A protein surface that mixes hydrophobic side chains with charged ones poses a double problem: a binder must cover the oily groups while leaving the charges with water or a suitable partner. The site here, on a DED domain-containing protein from Didymodactylos carnosus, is of this kind. Its largely helical face sets phenylalanines and leucines among lysine, arginines and asparagines.

Target sequence: MANINFKLRALLLDIENQLSDSNITDLCFLLGDDVPRRVLDACKKDQSMREVWETLFSCRKITPDNVTYLIERFEQINRMDLAARLRQFCHIPFSSTVSTVPTRTPSSPARATTTNELFYQRNPPNSS

The binder is an antibody Fv, numbered sequentially along each chain rather than by an antibody convention.

Starting design: VH: EVKLQESGPSLVKPSQTLSLTCSVTGDSVASGDWSWIRQFPGNRLEYMGFVFYDILNFYNPSLKSRISITRDTSKNQYYLDLNSVTTEDTAVYYCANDEDNYWGQGTTVTVSS VL: DIELTQSPATLSVTPGNSVSISCRASQSATDSDGDENLFWYQQKSHESPRLLIKYASELVSGIPSRFSGSGSGTDFTLSINSVETEDLAVYFCQQTGINSVTFGGGTKLEIK

Predicted structure:
Amino acid sequence: MANINFKLRALLLDIENQLSDSNITDLCFLLGDDVPRRVLDACKKDQSMREVWETLFSCRKITPDNVTYLIERFEQINRMDLAARLRQFCHIPFSSTVSTVPTRTPSSPARATTTNELFYQRNPPNSS
Amino acid sequence: EVKLQESGPSLVKPSQTLSLTCSVTGDSVASGDWSWIRQFPGNRLEYMGFVFYDILNFYNPSLKSRISITRDTSKNQYYLDLNSVTTEDTAVYYCANDEDNYWGQGTTVTVSS
Amino acid sequence: DIELTQSPATLSVTPGNSVSISCRASQSATDSDGDENLFWYQQKSHESPRLLIKYASELVSGIPSRFSGSGSGTDFTLSINSVETEDLAVYFCQQTGINSVTFGGGTKLEIK
Repeated sequence: MANINFKLRALLLDIENQLSDSNITDLCFLLGDDVPRRVLDACKKDQSMREVWETLFSCRKITPDNVTYLIERFEQINRMDLAARLRQFCHIPFSSTVSTVPTRTPSSPARATTTNELFYQRNPPNSS
Repeated sequence: EVKLQESGPSLVKPSQTLSLTCSVTGDSVASGDWSWIRQFPGNRLEYMGFVFYDILNFYNPSLKSRISITRDTSKNQYYLDLNSVTTEDTAVYYCANDEDNYWGQGTTVTVSS
Repeated sequence: DIELTQSPATLSVTPGNSVSISCRASQSATDSDGDENLFWYQQKSHESPRLLIKYASELVSGIPSRFSGSGSGTDFTLSINSVETEDLAVYFCQQTGINSVTFGGGTKLEIK
């Protein structure tokens, strides 16, 4: 129903609700070379990051597999709490990797080996 | 194989809180995503929301002030609470898992005086 | 929210014939990654919905190959080639948008 792409977008909307006006201003400054000025000006005027997120998705600066670009910027504005949520998102195995295409878990090596195995081993177990 | 089972009252009075339980076997509610969907008389489906690992709860904006989805990992259950119900909340309520696209059987809830 | 309009509301078909069900979105269902975030479900009487098609055209494992999906942007089609009596159901499209998950109103498939 809600795919991994939707989950990342929903996470970014939730994160946006936790940003102060000064956080948004500082992020717009850090994004200046990668997001068009028109989009950044609209973001500051409307206090909405949505067009910024879509720009970053369109240019592949962020994907469900890799949000390092944003993690670093949140760290630069001292929002380590939000950076940590984004790190945790990337360490979560994709639901579709298990159920739909590969029938053999050990033989999904391109995706499971490079992405799931590395990230899975780094995630703290949430099995309490 | 993941199995989901809804439980809770079949009749709720207006202005009360509707509280439903989804009991899960075959997977942990601590991991993955766990959702609630409802189906009104006349077949219309409405996605209500989900919990996703420890990092995200999502609620349909039409419900956001009234809905809460929580979980209890020790019981392997997750819950729907819908506050201030009206007769328009009468529906079949489903719990569901996105990873394997498993749905519960649904439970009919009638909101009536 | 993105509205999904399904047509027709009801279809009647003789077994062995083929049908198509339309789903039209009020805004593009293509996300900025290029994915078509449209899904098709089947619901038989007294059952919960079952996923048939992911991402407009990807058939779910275990679903008969007579089901197929096509389309992009705002216009999507579920096709059932050589309808069988077991295909009696209501069919729903479903989309994921930026902050919404919505379903179409459903199409009831009746078997003559």

At the outset, heavy-chain CDR-H2 lies against target F6, K7, L11, F89 and I92, while light-chain CDR-L1 meets target N3, N5 and R9. Target M1 sits between the two chains. Each trial modifies the parent, the best design so far. All structures are predicted, and each effect comes from comparing modelled interfaces, not from measurement.

## Trial 1: Heavy-chain D54->L

In CDR-H2, heavy-chain D54 only grazes target Q88. Replacing it with leucine is predicted to weaken binding, and the parent stays.

The leucine finds no lasting partner. The pose shifts, and although some contacts form elsewhere, heavy-chain I55 leaves target I92 and light-chain S32 loses its hydrogen bond to target R9. A polar residue probably suits this edge of the site, where leucine has little to bury itself against.

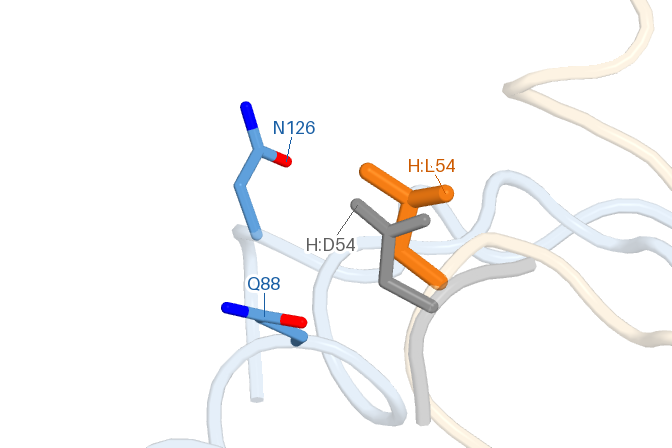
Heavy-chain D54->L near target Q88 and N126, with the old side chain in gray, the new one in orange and target residues in blue. Throughout, dashed lines are the polar contacts of just the one model drawn; some don't hold up in repeat predictions, and the text doesn't count them.

## Trial 2: Light-chain D35->E

Light-chain D35, in CDR-L1, hydrogen-bonds to target N5. Lengthening it to glutamate leaves predicted binding essentially unchanged, so the change is not kept.

E35 merely brushes target N5, while light-chain I98 settles against target R9. Either the hydrogen bond contributes little or the new packing offsets its loss.

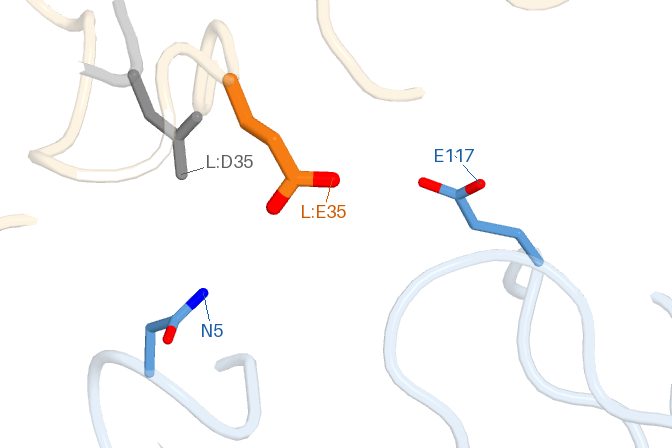
Light-chain D35->E with target N5 and E117.

## Trial 3: Heavy-chain F58->L + A96->Q

Heavy-chain F58 in CDR-H2 rests against target F6, and heavy-chain A96 in CDR-H3 has a glancing contact with target M1. The double variant underperforms in silico and is dropped.

The binder adopts a different pose, in which L58 still reaches target F6 but Q96 makes no steady contact. Losing an aromatic ring or adding bulk near target M1 could each be responsible, and this trial cannot separate them.

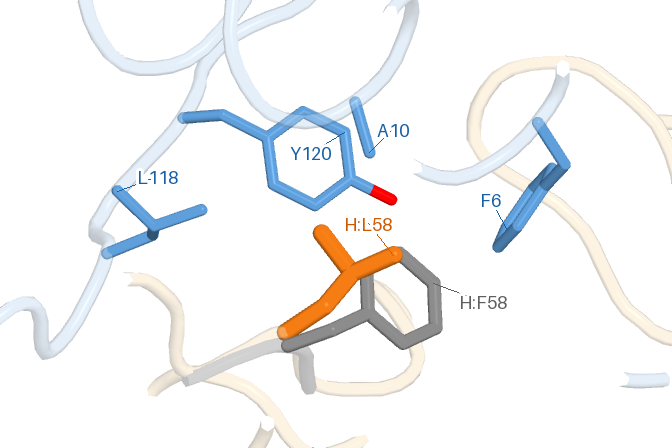
Heavy-chain F58->L with target F6, A10, L118 and Y120, the old binder overlaid on the new pose.

## Trial 4: Light-chain N99->Y

Light-chain N99 in CDR-L3 touches target L13. Tyrosine here brings a predicted gain, and the variant becomes the parent.

Y99 keeps the contact with target L13, extends to target R9, R50 and E54, and hydrogen-bonds to that glutamate. Light-chain D33 also comes to rest against target F57. Tyrosine seems well matched to this mixed patch, since its ring can cover leucine and arginine side chains while its hydroxyl can satisfy a carboxylate.

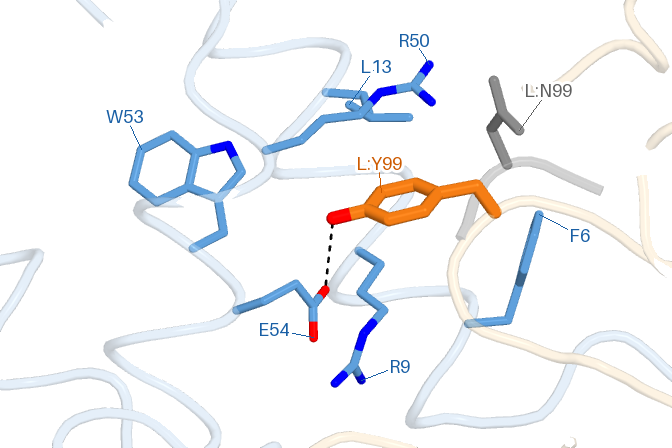
Light-chain N99->Y among target F6, R9, L13, R50, W53 and E54.

## Trial 5: Light-chain D33->K

Besides touching target F57, light-chain D33 in CDR-L1 forms a salt bridge with target R60. Reversing its charge is computed to be unfavorable, and the aspartate stays.

K33 hardly reaches target R60, and its neighbors lose contacts too: light-chain D31 gives up its salt bridge with target R9, and light-chain S32 parts from target E54 and S58. Repulsion from the nearby arginines plausibly displaces the loop.

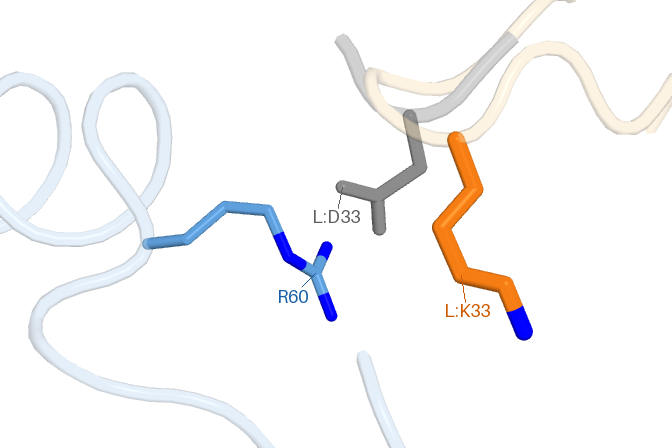
Light-chain D33->K beside target R60, the old binder overlaid on the new pose.

## Trial 6: Heavy-chain F58->I

Heavy-chain F58, the partner of target F6, is now changed on its own. The result is a large predicted loss, and the parent is retained.

I58 contacts target A10 instead of F6. As the pose shifts, heavy-chain F50 leaves target A2 and light-chain D31 loses its bonds to target N5 and R9. Hydrophobicity alone appears insufficient: a short, branched side chain probably cannot replace the reach and flat face of the ring. The leucine of trial 3 fits this reading, though it came with another change.

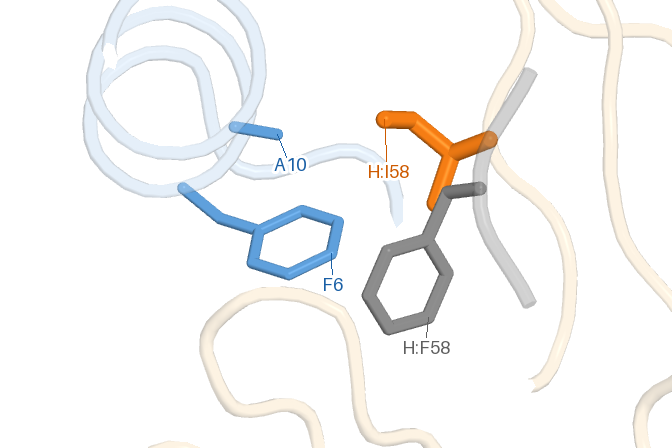
Heavy-chain F58->I with target F6 and A10.

## Trial 7: Heavy-chain D33->S + light-chain N37->E

Heavy-chain D33 in CDR-H1 lies against target K7 and forms a salt bridge with it. Light-chain N37 in CDR-L1 hydrogen-bonds to target N3 and N5. Together the changes are predicted to boost binding, and both are carried forward.

S33 hydrogen-bonds to target K7, and heavy-chain D98 takes over the salt bridge. E37 holds both target asparagines, although light-chain D31 loses its bonds to target N5 and R9. The lysine may be better served by its new partners, or a carboxylate may accept hydrogen bonds from the asparagines more strongly. Neither change can be credited alone.

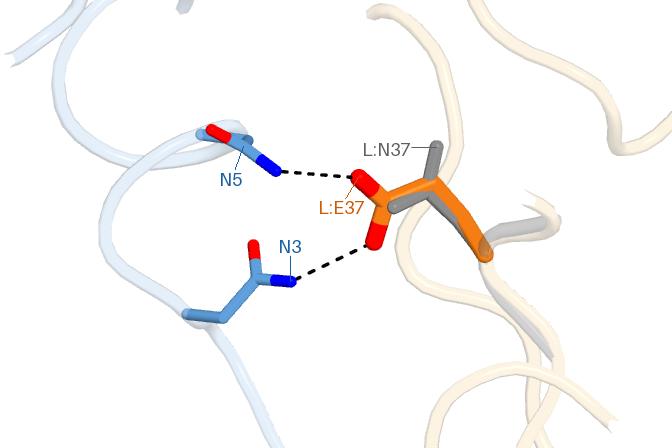
Light-chain N37->E with target N3 and N5, the old binder overlaid on the new pose.

## Trial 8: Heavy-chain F52->Y

The ring of heavy-chain F52 in CDR-H2 contacts target K7, F89 and I92. Adding a hydroxyl is computed to be about neutral, so phenylalanine remains.

Y52 stays against target K7 and F89 but not I92, and a few contacts lapse elsewhere. The ring presumably does the work, since the hydroxyl gains no hydrogen bond to the target.

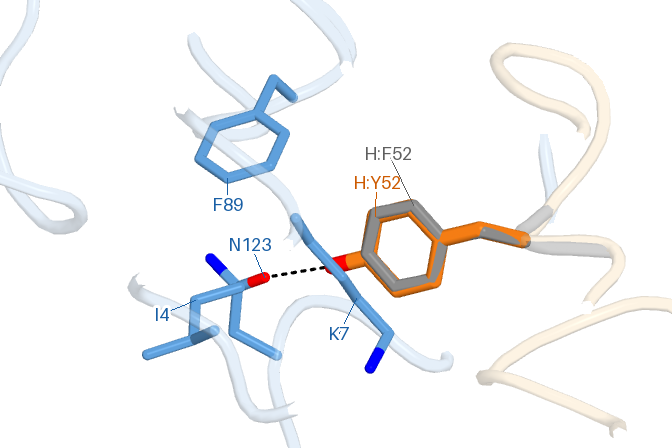
Heavy-chain F52->Y with target I4, K7, F89 and N123, the old binder overlaid on the new pose.

## Trial 9: Heavy-chain F52->Y + D98->Y

The same change to heavy-chain F52, which contacts target K7, F89 and I92, is paired with one at heavy-chain D98, the CDR-H3 salt-bridge partner of target K7. This combination is predicted to diminish binding sharply and is discarded.

Y52 keeps the phenylalanine's contacts, while Y98 lies against target M1 and A2. Heavy-chain E99 picks up a salt bridge to target K7, but heavy-chain S33 no longer presses against that lysine. Because F52->Y alone is neutral, the loss points to D98->Y, at least in this pairing. Replacing a compact acid with a bulky ring likely disturbs the arrangement around the lysine.

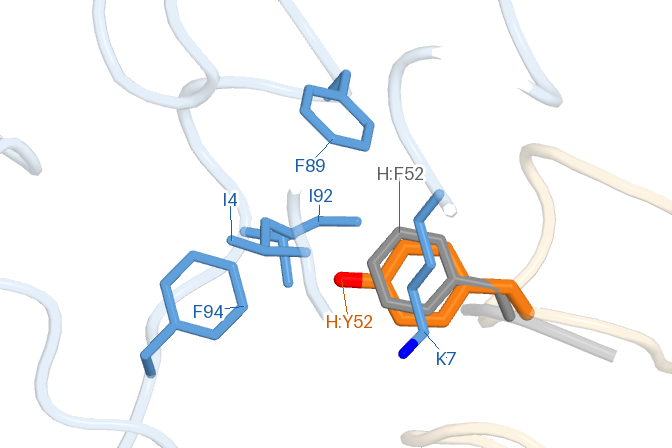
Heavy-chain F52->Y with target I4, K7, F89, I92 and F94.

## Trial 10: Light-chain E37->D

Light-chain E37 hydrogen-bonds to target N3 and N5. With the shorter aspartate, the design performs much like the parent in silico, and E37 is kept.

D37 engages the same asparagines, with some exchange of contacts elsewhere. The position seems to tolerate either length of acid.

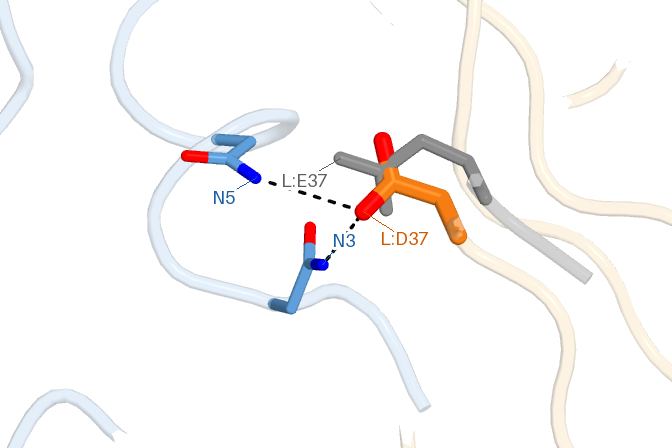
Light-chain E37->D with target N3 and N5.

## Trial 11: Light-chain I98->G

Next to Y99 in CDR-L3, light-chain I98 leans on target R9 and E54. Removing its side chain is predicted to strengthen binding, giving a new parent.

G98 has no steady contact with the target, so the contacts do not explain the gain. Isoleucine may have been a poor neighbor for charged groups, or glycine may let the loop sit with less strain.

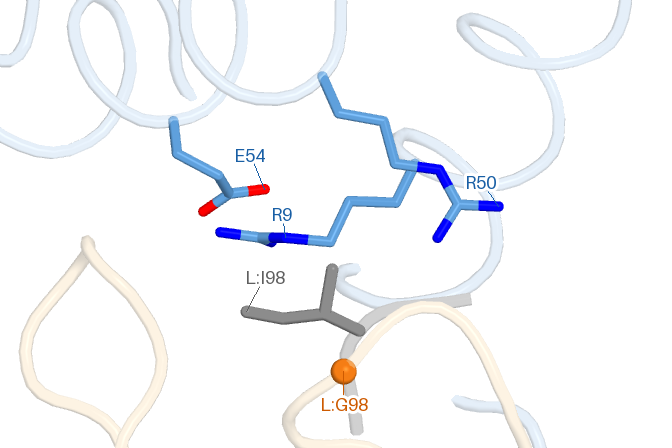
Light-chain I98->G near target R9, R50 and E54.

## Trial 12: Heavy-chain D100->E

Heavy-chain D100 in CDR-H3 makes only a faint contact with target A110. Glutamate yields no clear predicted gain or loss and is not adopted.

E100 touches target N116, while heavy-chain S33 and light-chain S32 each give up a contact. The target's C-terminal stretch, rich in serine, threonine and proline, is probably too mobile to offer a firm hold.

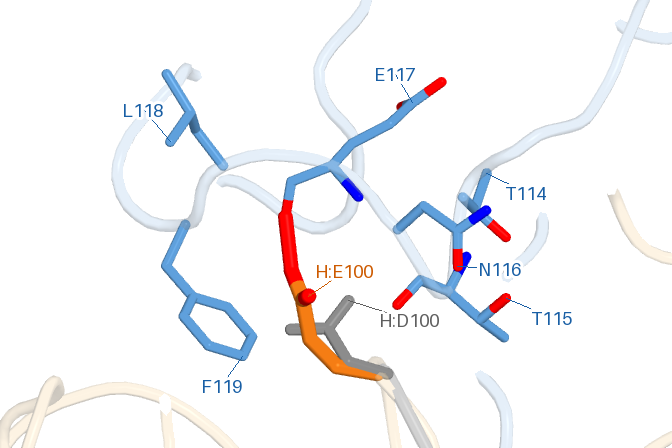
Heavy-chain D100->E beside target residues T114 to F119, the old binder overlaid on the new pose.

## Trial 13: Light-chain E58->N

In CDR-L2, light-chain E58 skims target T105. Exchanging the acid for an amide has little computed effect, and the parent stands.

N58 has no persistent target contact, which suggests that this position lies outside the working interface.

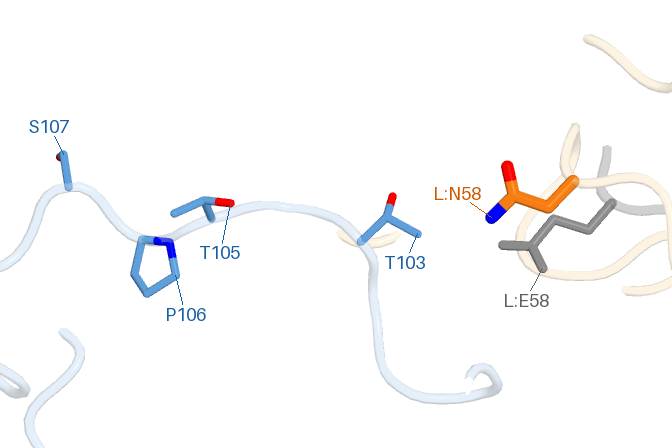
Light-chain E58->N near target T103, T105, P106 and S107.

## Trial 14: Heavy-chain S33->F + F50->W

Heavy-chain S33 hydrogen-bonds to and rests on target K7, and heavy-chain F50 in CDR-H2 spans target A2, F6 and K7. Enlarging both produces a predicted loss, so neither change is kept.

In a different pose, F33 contacts target K7 and F89 without the hydrogen bond, and W50 retains only target K7. The added bulk may crowd the lysine, though the share of each change is unknown.

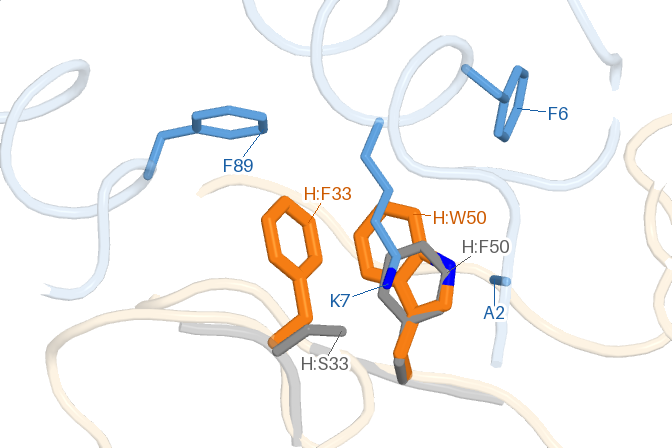
Heavy-chain S33->F + F50->W with target A2, F6, K7 and F89, the old binder overlaid on the new pose.

## Trial 15: Light-chain D33->N

In the current parent, light-chain D33 touches target F57 and forms a salt bridge with target R9. Asparagine leaves predicted binding about level, and the aspartate is retained.

N33 makes a backbone hydrogen bond with target R60, and the backbones of light-chain T96 and G98 now engage target R9. Read with trial 5, this suggests that the negative charge is dispensable when other groups can satisfy the arginines, whereas a positive charge is poorly tolerated.

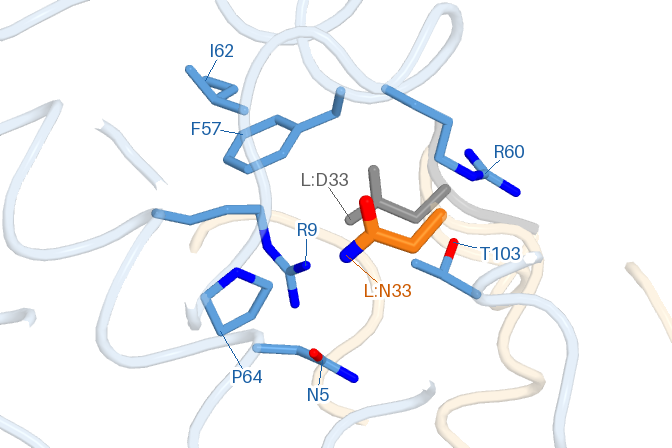
Light-chain D33->N with surrounding target residues including N5, R9, F57 and R60.

## The resulting design

The best design comes from trial 11 and carries heavy-chain D33->S with light-chain N37->E + I98->G + N99->Y. It far outperforms the starting design in silico, and its interface is predicted with confidence.

Final design: VH: EVKLQESGPSLVKPSQTLSLTCSVTGDSVASGSWSWIRQFPGNRLEYMGFVFYDILNFYNPSLKSRISITRDTSKNQYYLDLNSVTTEDTAVYYCANDEDNYWGQGTTVTVSS VL: DIELTQSPATLSVTPGNSVSISCRASQSATDSDGDEELFWYQQKSHESPRLLIKYASELVSGIPSRFSGSGSGTDFTLSINSVETEDLAVYFCQQTGGYSVTFGGGTKLEIK

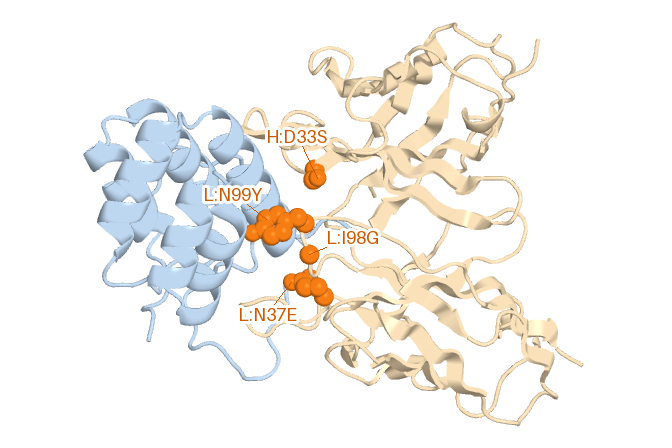
The final complex, with the target in pale blue, the binder in pale orange and side chains that differ from the start as orange spheres.

## What the predictions favor

On the hydrophobic part of the site, the predictions favor phenylalanine at heavy-chain 58 against target F6, and phenylalanine or tyrosine at heavy-chain 52 against target K7 and F89. Heavy-chain F50, I55 and L56 complete this surface in the model, and residues from both chains enclose target M1, though none of these is tested singly.

Around target K7, the favored arrangement is a small hydrogen-bonding serine at heavy-chain 33 with an acid at heavy-chain 98. Either acid serves at light-chain 37, facing target N3 and N5. The mixed patch of target R9, L13, R50 and E54 is best met by tyrosine at light-chain 99, with glycine before it. Light-chain 33 can be acidic or an uncharged amide.

The predictions argue against lysine at light-chain 33, aliphatic replacements for heavy-chain F58, leucine at heavy-chain 54, and extra aromatic bulk around target K7. The changes tried near the target's C-terminal stretch offer no computed advantage.